# Editing a minibinder against a mycobacterial alanine, arginine and proline rich protein

The binder covers a sheet of β-strands on the alanine, arginine and proline rich protein of Mycobacteriaceae. Alanines, valines and a phenylalanine form a nonpolar patch there, bordered by arginines and glutamates. The starting 82-residue minibinder meets it through helices 2 and 3 and neighbouring loops.

Target (possibly a single domain): MAFADAALRRVLEVIDRRRPVTQLRPLITPALTDTVLGLSRVPQSAAARLRRVRLRMVDGDDGPAAEVFGTYTRGPRVRAIAARITQEGERWRIVALEIG

Starting binder: MDREEALRFIRKLIEQIKEKLAKGEKKPVVVEFGGRRFRIEKSSDDIGSALNVLERFIEKNPKSLFFDPDEIIENLEEIEEQ

Co-folded model of the target and the binder:
């Protein structure tokens, strides 16, 4: 799904301070926005590059949802990202997020 | 399996990975769980890190569907791909 790829890419870019948080804020919850900004305060050894996203659609309480597992690289390291996204009307949003 | 079983499975994998890495080995990890055998081809710090991400995600999200051991292994295989 195109949203998951785009949203996780923006998360990584905000953490790396390569993208303003304003371009992520509408895609993710306020609490998670604060979490991402907290992560961006730590200098990173290399730029993160999203490698692959796997997605599994699930039934959500208020409509469609998906669980997402992604991989990204920082230099020679491969790291994981796990997320849950939900659709609210026409719009998707990240509502749970863990970054390795 | 349910959330608690998934956490036990992941924690068992983490312990096996830690044991292999402490010995300087990057050998396969085989875990028996619920009468089945599950295999990760290479132990690595990256696999350990990914398992920690999954553990935290499942702990914090009780409705998570990363409970299936086969899906967990498939996701970890993404870490191993070149």

All structures and outcomes here are computed rather than measured, with a model's interface score standing in for binding. Each variant is built on and compared with the parent, the best design so far. Residues belong to the binder unless labelled as the target's.

## 1. A50S/E81P

A50 in helix 2 grazes target A80, and E81 near the C-terminus forms a salt bridge with target R52. The variant is inferior by the score. S50 keeps the faint contact, while P81 has no stable partner. Either the lost charge pair or a hydroxyl beside the nonpolar patch could be responsible.

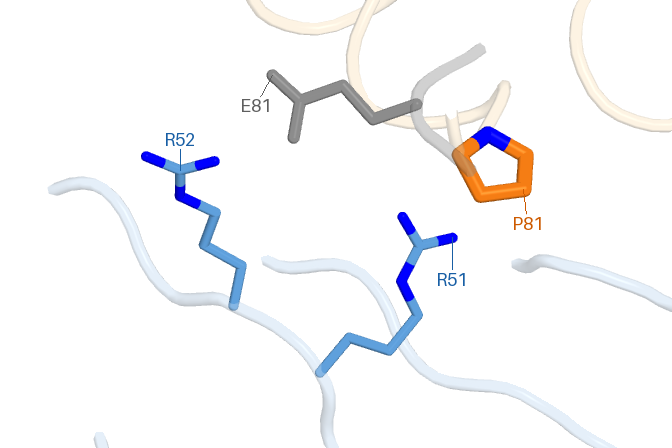
E81P near target R51 and R52, with the old side chain gray, the new one orange and target residues blue. Here and below, any dashes link polar atoms that lie close in one sampled model; the text counts only contacts that most of the models share.

## 2. N75L

N75 in helix 3 rests on target F69. With leucine, the score is essentially unchanged, so the parent stays. L75 touches both target F69 and R54, but E71 stops packing on target R56; small shifts may be cancelling out.

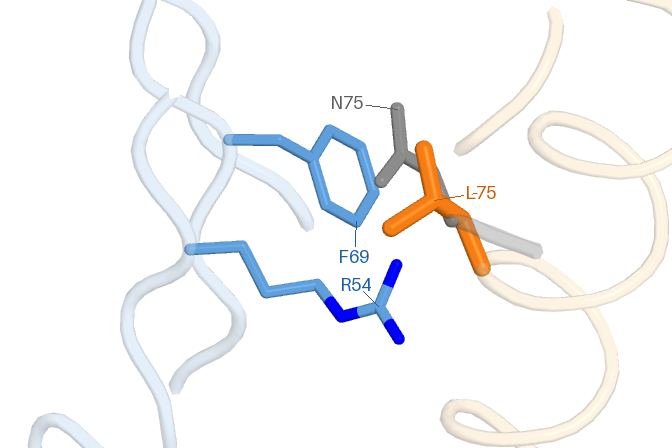
N75L with target R54 and F69.

## 3. L54R/I79E

L54 in helix 2 lies against target F69, and I79 in helix 3 against target T71 and V78. The score rates this pair inferior. R54 still reaches target F69, but E79 only brushes target R51, and other helix 3 contacts loosen. Charges probably suit this nonpolar area poorly.

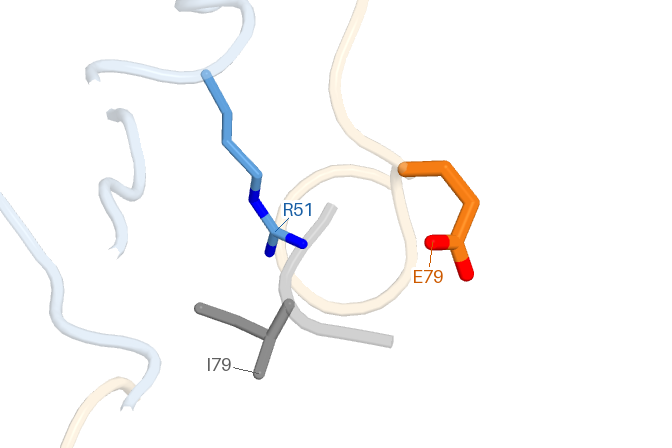
I79E near target R51, with the old binder superposed on the new pose.

## 4. F57Y/L65Q

F57 in helix 2 covers target A82, A83, R84, A96 and E98. Loop residue L65 touches target V58 and hydrogen-bonds through the backbone to target E67. This variant is superior by the score and becomes the parent.

Y57 retains most of the ring's packing and adds a hydrogen bond to target E67. Q65 keeps the old contacts and gains a backbone hydrogen bond with target R56. Either addition could explain the gain.

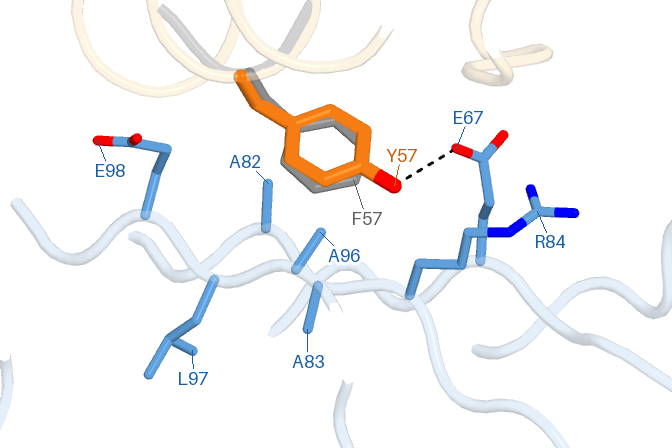
F57Y among target E67, A82, A83, R84, A96 and E98.

## 5. L54F/Y57V

L54 contacts target F69, while Y57 spans the alanine patch and bonds to target E67. By the score, the result is far inferior. F54 still meets target F69, but V57 touches only target E98. Valine is probably too short to cover the patch, although F54 may contribute.

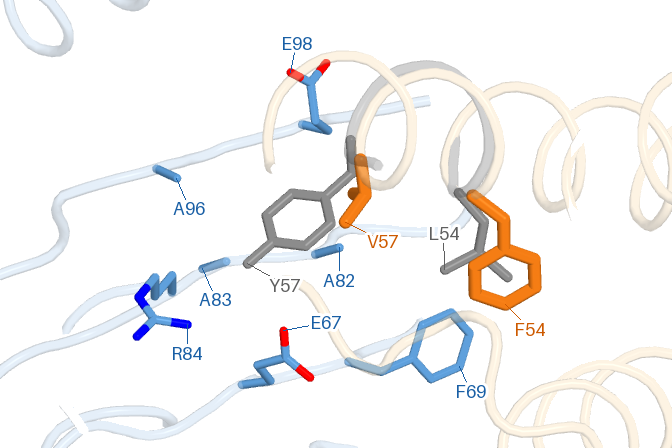
Y57V and L54F with target E67, F69, A82 and E98.

## 6. V53W/S64N

V53 in helix 2 nestles against target A80, I81 and E98, and loop residue S64 hydrogen-bonds to target E67. The variant scores as far inferior. The model cannot place it reliably, so its contacts are unknown. Tryptophan may be too bulky for valine's space, but S64N is not ruled out.

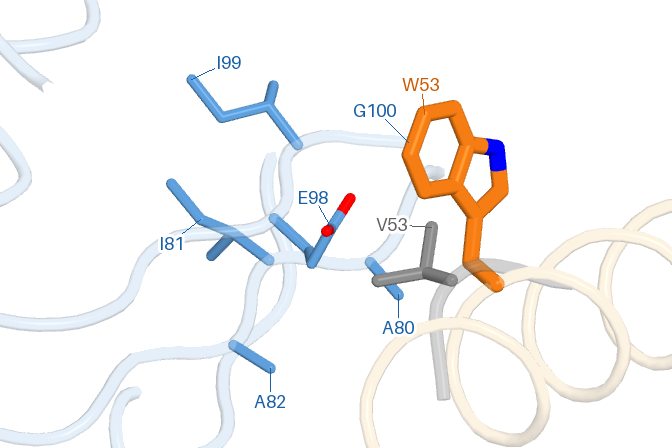
V53W with target A80, I81, A82 and E98.

## 7. S64A

This edit removes the serine hydroxyl that bonds to target E67. It proves superior by the score and is carried forward. A64 makes only glancing contact with that glutamate, so the contacts do not explain the gain. Perhaps the hydroxyl is dispensable with Y57 already bonding there.

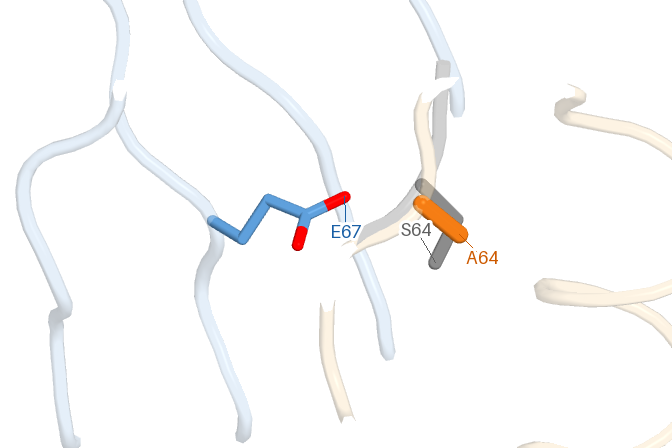
S64A beside target E67.

## 8. E81W

In this parent, E81 has a backbone hydrogen bond with target R51. Tryptophan scores about level and is not kept. W81 merely skims target R51 and R52, suggesting that this terminal position contributes little.

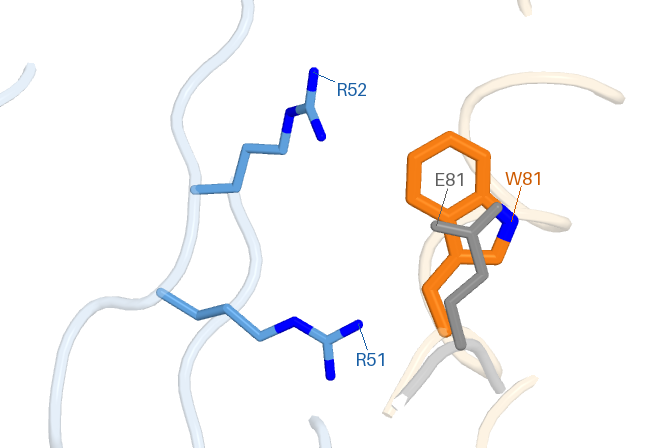
E81W near target R51 and R52.

## 9. V53Y

V53 sits against target A80, I81 and E98. The score puts tyrosine down as far inferior. Y53 leaves target A80 and I81 for E98, I99 and G100, and K60 stops packing on target E98. This single edit suggests that a large ring does not fit, consistent with the tryptophan variant.

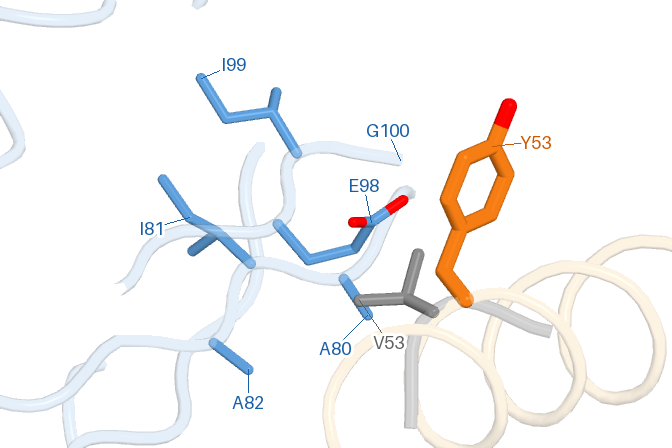
Y53 replacing V53 among target A80, I81, E98, I99 and G100.

## 10. Y57F/E71D

Y57 hydrogen-bonds to target E67, and E71 in helix 3 pairs with target R56. Together the edits are inferior by the score. D71 preserves the salt bridge, and F57 covers the alanines but loses target E67. That points toward a useful tyrosine hydroxyl, though the shorter acid may also cost something.

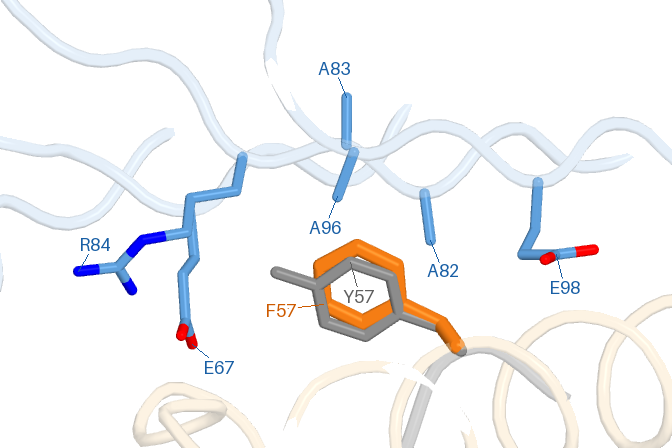
Y57F with target E67, A82, A83, R84 and E98.

## 11. R56K/E71F

Binder R56 in helix 2 forms a salt bridge with target E98 and a hydrogen bond to the backbone of target I99. E71 pairs with the target's own R56. This variant is far inferior by the score.

K56 only packs on target E98, and F71 spreads over target R54, L55, R56 and F69. The extra packing apparently cannot replace the lost polar bonds, though neither edit is isolated.

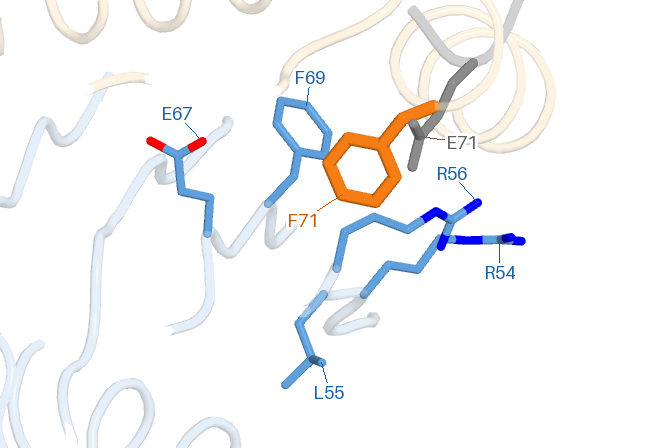
E71F with target R54, L55, R56 and F69.

## 12. A64D

A64 lightly touches target E67. Aspartate makes no clear difference to the score, and alanine stays. D64 has no lasting target contact, while the loop trades backbone hydrogen bonds: Q65 loses one with target E67 and F66 gains one with target R56. The loop seems able to adjust.

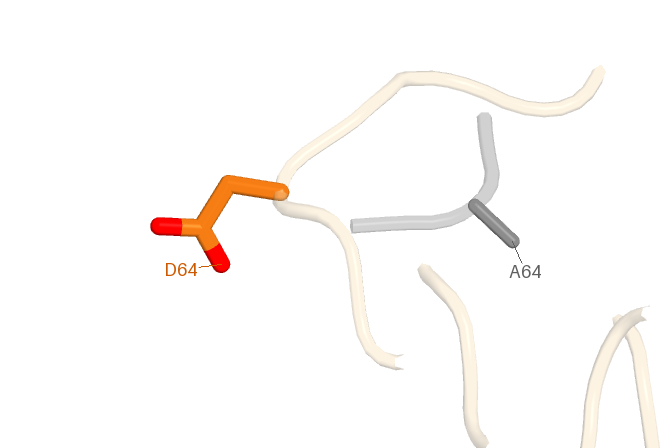
A64D, with the old binder superposed on the new pose and no target residue close enough to draw.

## 13. L54I/I73V

L54 packs against target F69, whereas I73 in helix 3 has no consistent target contact. These conservative edits come out inferior by the score. I54 still touches target F69 and V73 stays clear, so contacts give no obvious reason. β-branching at 54 or looser internal packing at 73 might matter.

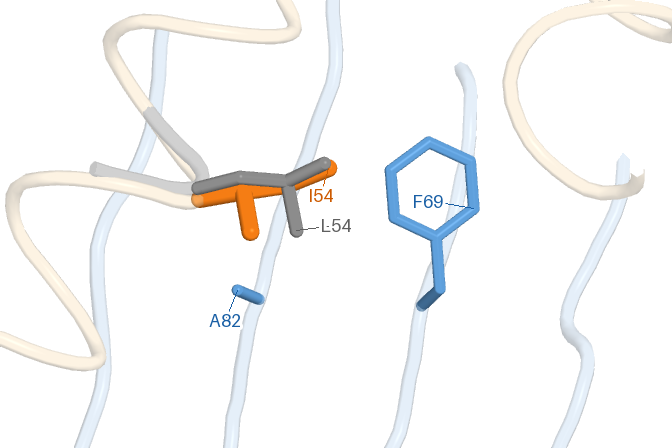
L54I with target F69 and A82.

## 14. L54H/K60Q

L54 meets target F69, and K60 in helix 2 forms a salt bridge with target E98. The score again gives an inferior result. H54 keeps the ring contact, but Q60 hardly reaches target E98. The missing charge pair is a plausible cause, as is a more polar residue at 54.

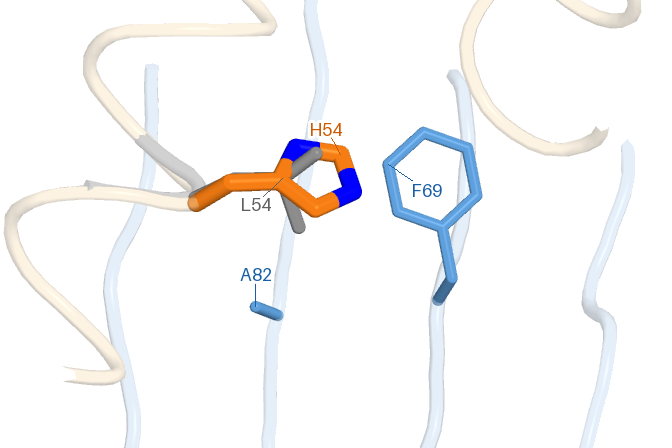
L54H with target F69 and A82.

## 15. D68Y/E78W

Loop residue D68 grazes target R56. E78 in helix 3 pairs with target R52 and R54 and has a backbone hydrogen bond with target R51. The variant is inferior by the score. Y68 packs on target R56, and W78 covers target R52, V53, R54, F69 and T71. Despite the broader contact, removing acids beside these arginines probably hurts.

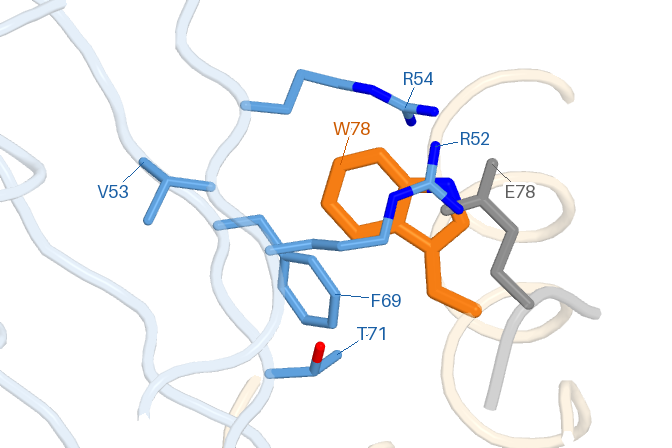
E78W with target R52, V53, R54, F69 and T71.

## 16. I40L/N75E

I40 in strand 2 makes no regular target contact; N75 hydrogen-bonds to target R54 and rests on target F69. By the score this pair is superior, and it becomes the parent.

E75 keeps target F69 and forms salt bridges with target R52 and R54, while E71 also engages target R54. Since leucine at 75 changed little, charge is the likely benefit. L40 stays off the interface, but an indirect effect remains possible.

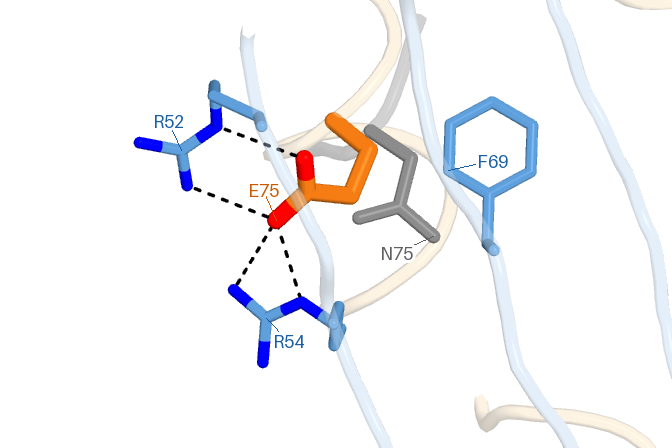
N75E with target R52, R54 and F69.

## 17. E4D/I47V

Neither E4 in helix 1 nor I47 in helix 2 contacts the target steadily. The score hardly moves, and the parent stands. The new residues also stay clear of the target, and some helix 2 contacts shift without evident effect.

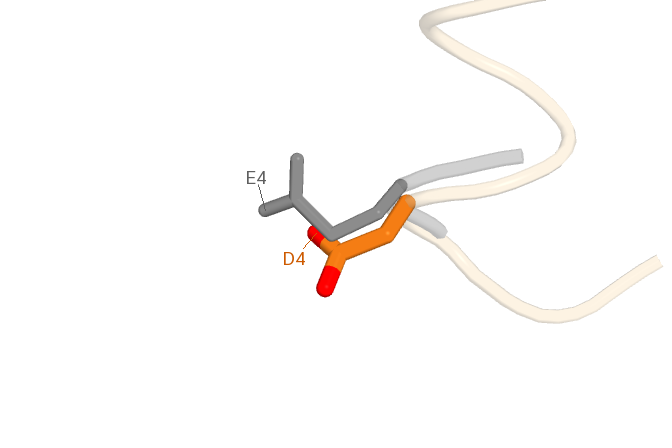
E4D, with no target residue close enough to draw.

## The final design and what the target wants

The best design is variant 16, carrying I40L/F57Y/S64A/L65Q/N75E. It is far superior to the start by the score, with a confidently predicted interface.

Final binder: MDREEALRFIRKLIEQIKEKLAKGEKKPVVVEFGGRRFRLEKSSDDIGSALNVLERYIEKNPKAQFFDPDEIIEELEEIEEQ

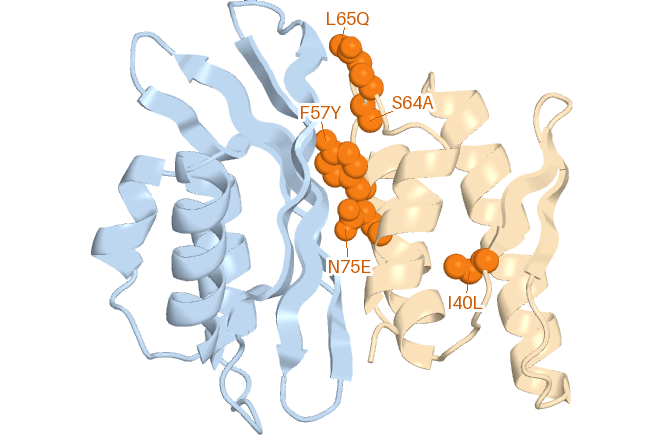
The final complex, with the target pale blue, the binder pale orange and side chains that differ from the start as orange spheres.

On the nonpolar patch, the predictions favor compact valine at 53 and tyrosine at 57, whose ring covers target A82 and A83 while its hydroxyl reaches target E67. L54 and I79 supply aliphatic packing. Every variant replacing L54 is inferior, though each carries a second edit. D46 at target R77 and F67 across the strands also contribute contacts but are never varied.

Around the patch, the predictions favor complementary charge: R56 and K60 facing target E98, and glutamates at 71, 75 and 78 facing target R52, R54 and R56. In the loop, alanine is preferred to serine at 64, and glutamine at 65 accompanies a gain.

The changes to avoid, by these predictions, are large rings at 53, a small side chain at 57, charges in place of L54 and I79, and aromatic packing bought at the expense of salt bridges.